# Shaping a nanobody against a Pyrobaculum histidine kinase

A methionine on a target helix lies at the heart of this site, touched by the nanobody's framework, CDR2 and CDR3 alike. It belongs to a Pyrobaculum histidine kinase, of which this sequence may be one domain. All structures and binding effects here are computer predictions, not measurements.

Target: MKPVKSLIRRSPVVITPKESLIQAAEMLAAESIGALVVIDPVTQKKPLAVLSERDIVRAVAMKMPLSTPVEAFMSPGLVTIEEDEDVCKAAKLMTMHNIRHLVVVNKQGELVGVVSIRDVLKELGEKC

Starting nanobody: QWQLVESGGGLVQAGGSLRLSCTASGFTFSKHVMGWYRQTAGNEREWVAFILSSGSTIYADSVKGRFTISRDNAKNTVYLQMNSLKPEDTAVYYCAAAKYIKSFLLGRKYAYWGQGTPVTVSS

Modelled complex:
């Protein structure tokens, strides 16, 4: 079974809690991705949360100014998976926690990447 | 049992000021987003201001520059200083709390709400 890190094609796109929702939206659009990782500005390595396109939609629905800091739409309780774990475990975690993006970390808890439910399902459709 | 108790509402003339207070208990105040909503007759509640656990503030366009939200974590109290009041600010003002701003979109049961304090701004 392939390790989850094999689904990661490039470095994750990151943002800090004090940066703005408009900056987040620009990054999501520019990189053509569905989620950013909110990173600890002190360590520059520890993931704090995922910020998704859906969070931008929620902000617009509430009529939030897009200058609103990213931290306003963060949730605690980040779910992670270690990079050497298999893709089936990633699928179980995403189902269990009802999440579309899963943060991948190394043995030190440092950010390696992000995998989406689409990436996981595509791999499982071939192997499970 | 959580509780949010508002005070400071009342009648004021246009151009005047009021200060609303809301004291919280029964949850970890310092880790919650605090906010103020208001509701006019026949309309849905609308948010007015939020203050994050970090101290960062967010204002609705209609009140930006006139209202100031603040918090005192030692007293478990959030304030709304309302200056340059207008007749359209007349509403029932509700204190609100949630762990995340997006909880307010999920429905009233995903946040804590005060009983409301009426504010009337006469012309």
């Amino acid at each position: 079974m392939k390790p989850v890190k094999s689904l990661i094609r490039r470095s994750p796109v990151v943002i800090t809690p004090k940066e703005s929702l408009i900056q987040a939206a620009e990054m999501l659009a520019a990189e053509s991705i569905g989620a950013l990782v909110v990173i600890d500005p002190v360590t520059q390595k520890k993931p704090l949360a995922v910020l998704s396109e859906r969070d931008i939609v929620r902000a617009v629905a509430m009529k939030m100014p897009l200058s609103t800091p990213v931290e306003a739409f963060m949730s605690p309780g980040l779910v992670t998976i270690e990079e050497d774990e298999d893709v089936c475990k990633a699928a179980k975690l995403m189902t269990m926690h009802n999440i579309r993006h899963l943060v991948v970390v190394n043995k030190q808890g440092e950010l390696v990447g992000v995998v989406s439910i689409r990436d996981v399902l595509k791999e499982l459709g071939e192997k499970c | 049992q959580w509780q949010l108790v508002e005070s400071g509402g009342g009648l004021v003339q246009a151009g005047g000021s009021l200060r609303l207070s809301c004291t919280a208990s029964g949850f970890t105040f310092s880790k919650h987003v605090m906010g103020w909503y208001r509701q006019t007759a026949g309309n849905e509640r609308e948010w007015v201001a939020f203050i994050l656990s970090s101290g960062s503030t967010i204002y609705a366009d209609s009140v930006k520059g006139r209202f100031t939200i603040s918090r005192d974590n030692a007293k478990n109290t959030v304030y709304l200083q309302m200056n340059s009041l207008k007749p359209e600010d007349t509403a029932v003002y509700y204190c609100a709390a949630a762990k995340y701003i997006k909880s307010f979109l999920l429905g009233r049961k995903y946040a804590y709400w005060g009983q409301g304090t009426p504010v009337t701004v006469s012309s």

Numbering is sequential along each chain, and residues are the nanobody's unless marked as the target's. The methionine is target M62. Framework W47 and CDR2's F50 and I58 gather around nearby target M64, while CDR3 reaches toward target R58 and S75.

## CDR3 and the target helix

Q: What does K102R do beside target R58?

A: It scores above the start and becomes the working design. Lysine forms a salt bridge with target D55 and a hydrogen bond with target S75. Arginine loses both here and stays against the like-charged target R58, so the contacts do not explain the gain.

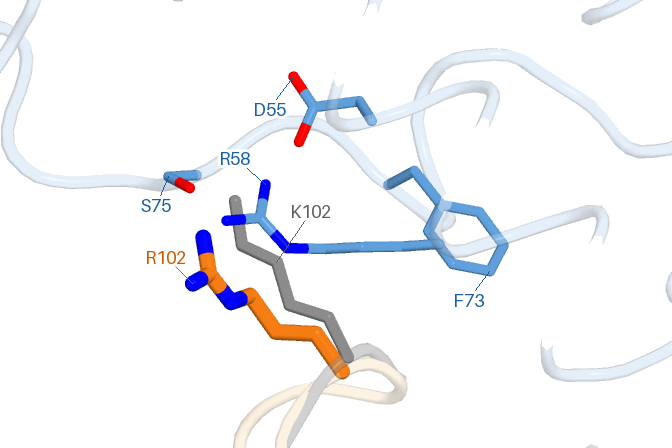
K102R is shown with the old side chain gray, the new one orange, and target D55, R58, F73 and S75 blue. Each close-up shows one of several predicted models, with close polar atoms joined by dashes; a bond that most other predictions lack is treated as absent in the text.

Q: How does L105A fare?

A: The modelled interaction gets weaker, so leucine stays. Leucine rests against target R58 and M62, whereas alanine reaches only the methionine. Elsewhere, Y100 gains contact with target S75 and S56 loses its hydrogen bond to target K18. The lost contacts may be costly in this version of the loop.

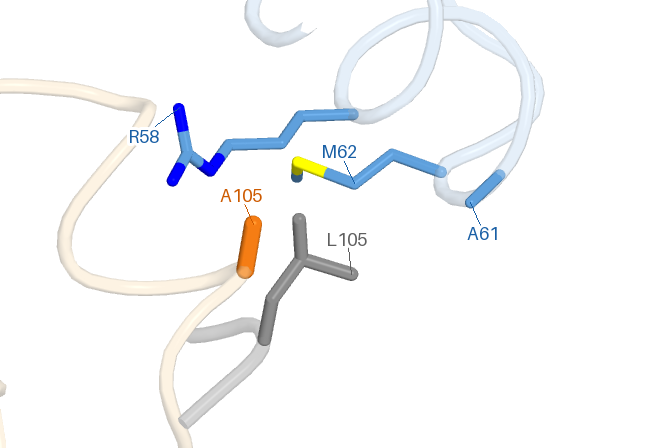
L105A is shown beside target R58, A61 and M62.

Q: What about an acid next door, with L106D?

A: This scores below the working design and is dropped. Neither side chain touches the target steadily, leaving the cause unclear.

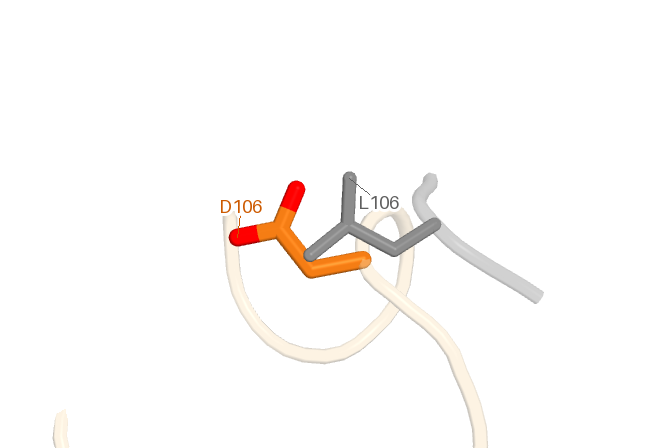
L106D has no target residue near enough to draw.

Q: What happens with an aromatic ring, as in L105F?

A: The modelled interaction weakens, and leucine remains. Both side chains meet target R58 and M62, so any penalty may come from the ring's shape.

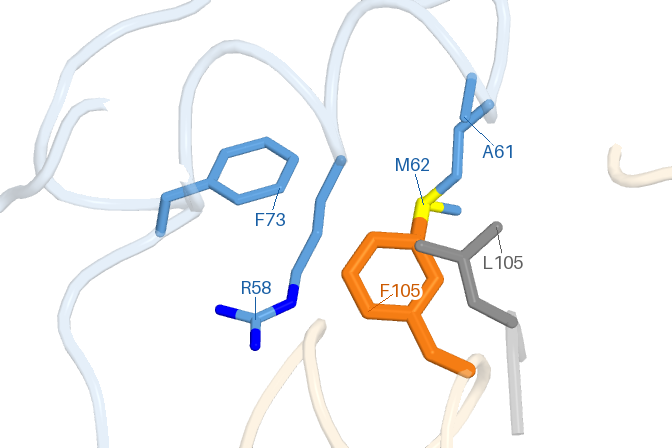
L105F appears with target R58, A61, M62 and F73.

## CDR2 and its neighbours

Q: How do L52V, Y59F and L105I perform together?

A: They score far below the working design and are discarded. The shorter V52 keeps target A72 but loses target E71, and I58 trades target P65 for target A72. Position 59 still only grazes target P65, and I105 keeps leucine's partners. Altered CDR2 packing is a plausible cause, though no mutation is isolated.

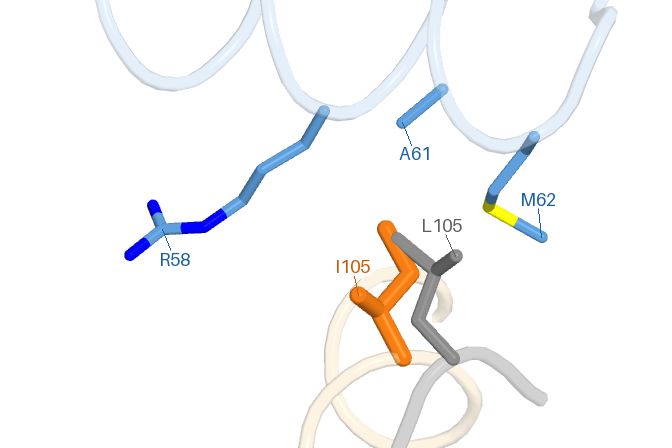
L105I is drawn with target R58, A61 and M62.

Q: What follows from F50M, S54N, I58V and R102S?

A: The modelled interaction gets much weaker, and none is kept. Beforehand, F50 covers target M62 and M64, S54 hydrogen-bonds to target E71, I58 meets target M64, P65 and T68, and R102 leans on target R58. The mutant cannot be placed reliably, so its contacts are unknown.

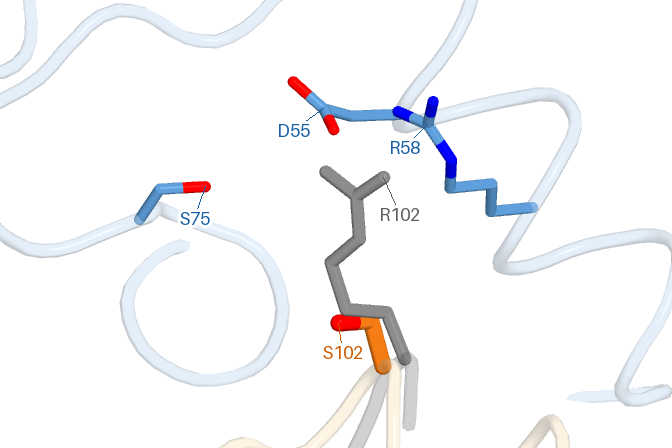
R102S is laid onto the earlier design's pose beside target D55, R58 and S75.

Q: And I58W alone?

A: It scores far below the working design, which keeps isoleucine. No dependable pose emerges. Tryptophan may be too bulky for the spot isoleucine fills against target M64, P65 and T68.

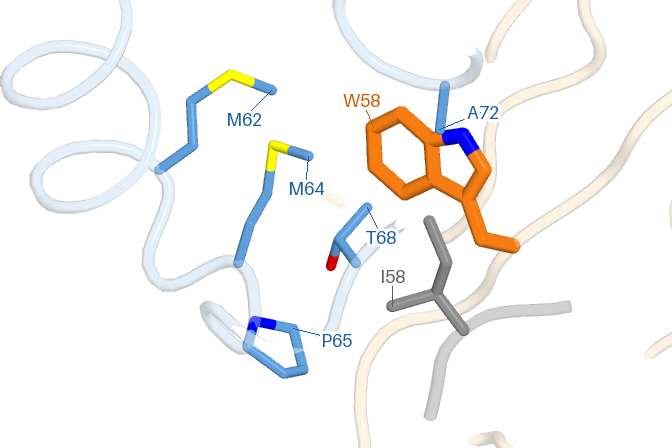
I58W is shown with target M62, M64, P65, T68 and A72.

## CDR3 between target R58 and P76

Q: What do K99R, I101L, S103Y and L106D do together?

A: The modelled interaction gets stronger, and all four enter the working design. L101 keeps isoleucine's nonpolar contacts with target M62, M64 and F73 and adds target A72. D106 now forms a salt bridge with target R58, and L105 picks up target A61. Positions 99 and 103 still lack steady contacts. No single mutation can take the credit, but the bridge, absent with L106D alone, suggests that neighbours influence what aspartate can reach.

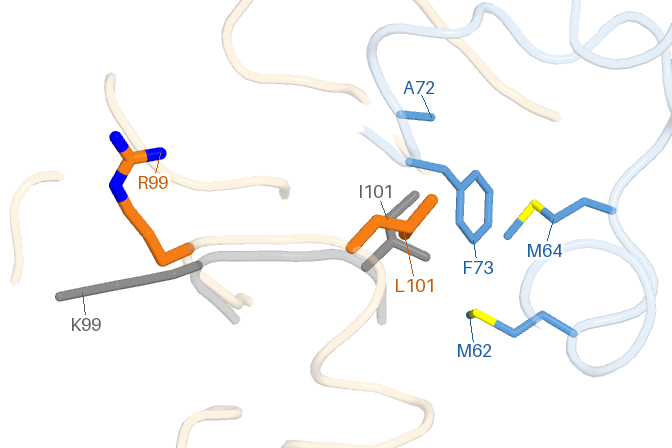
I101L and K99R appear with target M62, M64, A72 and F73.

Q: How does a design with L52I, R102A, F104W and L105N compare?

A: It scores far below the working design and is set aside. Its pose is uncertain. The original L52 touches target E71 and A72, R102 meets target R58 and P76, F104 brushes target M62, and L105 covers target R58, A61 and M62. Disturbing so much packing at once may be the trouble.

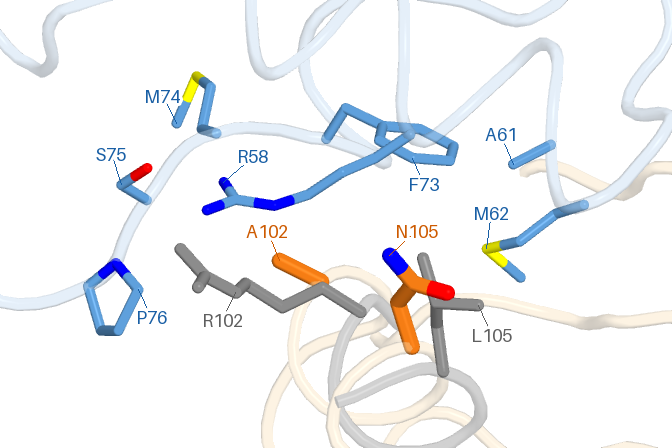
R102A and L105N are shown near target R58, M62, S75 and P76.

Q: What comes of the smaller side chains in Y100S, L105A and R108S?

A: This design scores above the working design and replaces it. Where tyrosine rests on target P76, S100 hydrogen-bonds to the backbone of target A72, F73 and M74 and touches target S75. R99 takes over target P76, L101 forms a backbone-to-backbone bond with target A72, and R102 bonds to the backbone of target V50, although S56 loses its bond to target K18.

A small serine plausibly lets the loop settle closer, but its effect is not isolated. A105, unfavorable alone earlier, keeps target R58 and M62 while losing target A61. Position 108 has no steady contact either way.

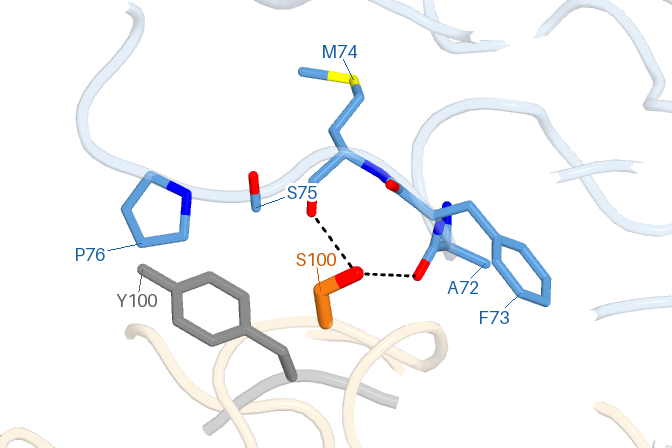
Y100S is drawn beside target A72 through P76.

## The three CDRs, from rim to centre

Q: What is the effect of A111V in CDR3?

A: It scores about level, and alanine stays. Neither residue contacts the target steadily. S100 loses its bond to target F73, and S100 and R102 lose packing against target S75, at no evident cost.

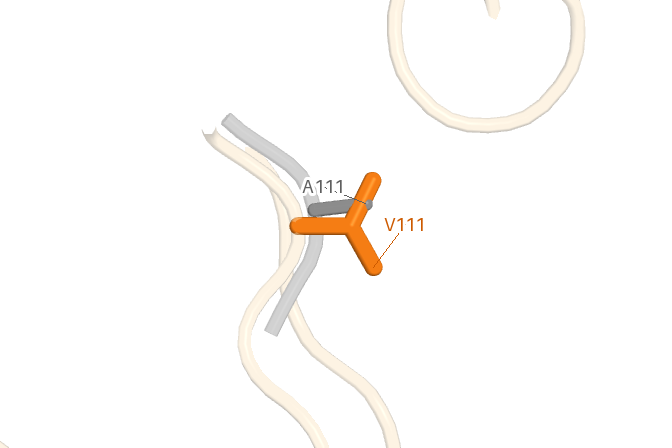
A111V is shown with no target residue in drawing range.

Q: What about S54I, S56D, R99N and S100G?

A: The modelled interaction becomes much weaker, so the working design stands. No pose is trustworthy. The mutations remove the hydroxyls of S54 and S100, replace the arginine lying on target P76, and put an acid near target K18 and E71. Lost hydrogen bonds are one possible explanation.

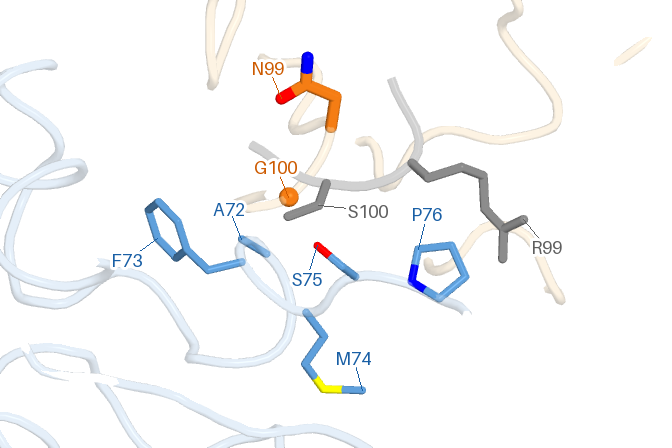
S100G and R99N appear with target A72 through P76.

Q: How does H32Y in CDR1 fare?

A: The modelled interaction is essentially unchanged, and histidine is retained. This fits a position where neither side chain steadily engages the target.

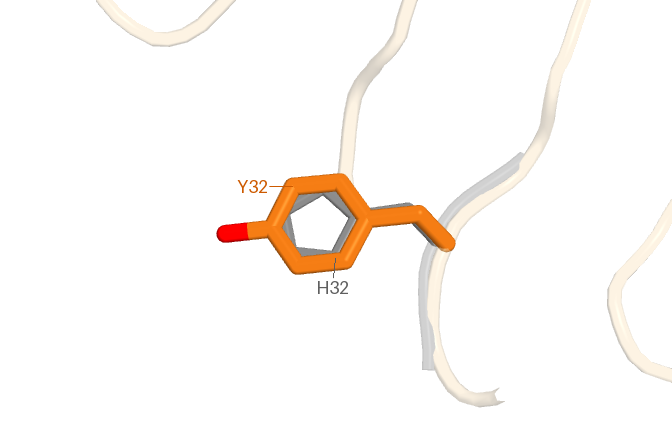
H32Y has no target residue close enough to show.

Q: What happens with F50Y, S54T, R99L and S100R?

A: The set scores far below the working design and is rejected. R100 lies on target P76 without serine's backbone bonds, and the bonds from L101 to target A72 and R102 to target V50 vanish. Y50 loses target M62, T54 only skims target E71, and L99 leaves target P76, although S56 regains target K18 and L101 regains target M62. Like tyrosine, arginine at 100 may hold the loop away, but the other mutations could share the blame.

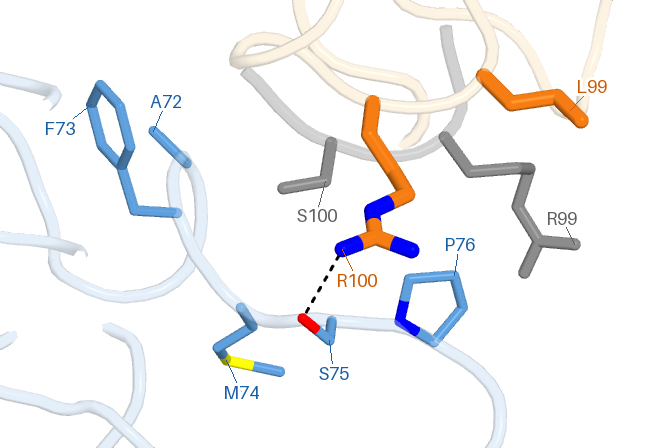
S100R and R99L are drawn with target A72 through P76.

Q: Where do S56E, R99T, L101V and Y103L lead?

A: The modelled interaction gets weaker, and none carries forward. E56 gains a salt bridge to target K18 but sits near the like-charged target E71, which may offset it. V101 keeps leucine's contacts and adds target M62. T99 scarcely reaches target P76, L103 loses target S75, and S100 gives up its bonds to target A72 and F73.

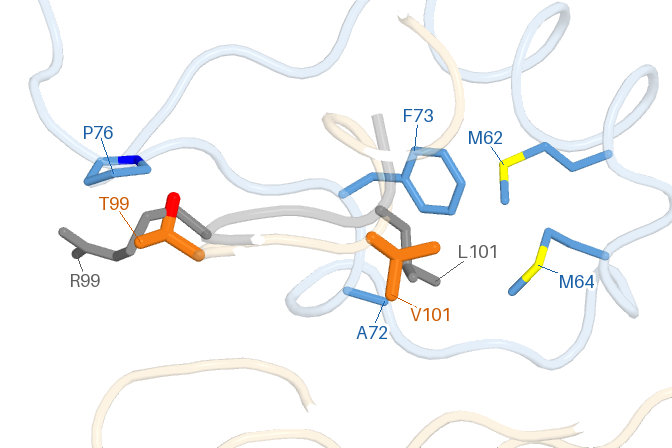
L101V and R99T are shown with target M62, M64, A72, F73 and P76.

Q: What does the reversal R102K do now?

A: It scores about the same, so arginine stays. In this loop, both residues form a salt bridge with target D55 and bond to the backbone of target F73. Lysine lacks arginine's hydrogen bonds to target V50 and S75, suggesting that these are dispensable.

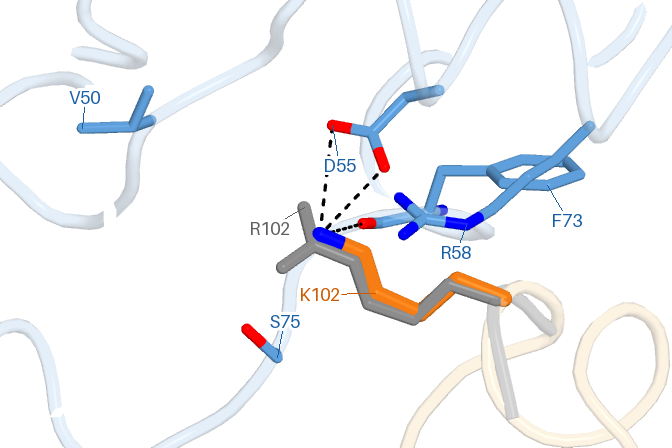
R102K appears with target V50, D55, R58, F73 and S75.

Q: How do L52F, S54T, L101F and Y103F compare?

A: They score far below the working design and are not adopted. The model finds no convincing pose. Rings may crowd the places where L52 and L101 flank target A72, though changes facing target E71 and S75 could also matter.

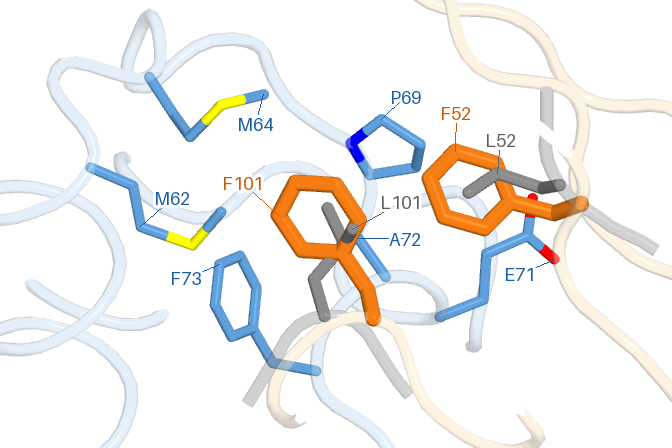
L101F and L52F are drawn with target M62, M64, E71, A72 and F73.

## The whole interface

The best design carries K99R, Y100S, I101L, K102R, S103Y, L105A, L106D and R108S. It scores far above the start, with a confidently predicted interface.

Final nanobody: QWQLVESGGGLVQAGGSLRLSCTASGFTFSKHVMGWYRQTAGNEREWVAFILSSGSTIYADSVKGRFTISRDNAKNTVYLQMNSLKPEDTAVYYCAAARSLRYFADGSKYAYWGQGTPVTVSS

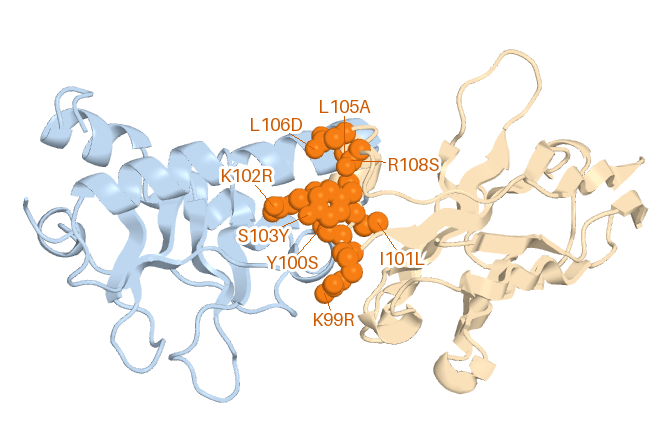
The final complex shows the target in pale blue, the nanobody in pale orange and the changed side chains as orange spheres.

The predictions favor a nonpolar cover over target M62, M64, P65, A72 and F73, supplied by aromatic W47 and F50 and aliphatic L52, I58 and L101. Around it, they favor small hydrogen-bonding side chains: S54 for target E71 and S100 for the backbone of target A72 to M74. Arginine or lysine at 102 suits target D55, while D106 and A105 suit target R58, though each scores worse when introduced alone. R99 and Y103 add packing against target P76 and S75.

The predictions argue against tryptophan at 58 and phenylalanine at 105. Less certainly, because those mutations come in groups, they also discourage replacing the CDR2 contact residues or putting bulky side chains at 100 and 101.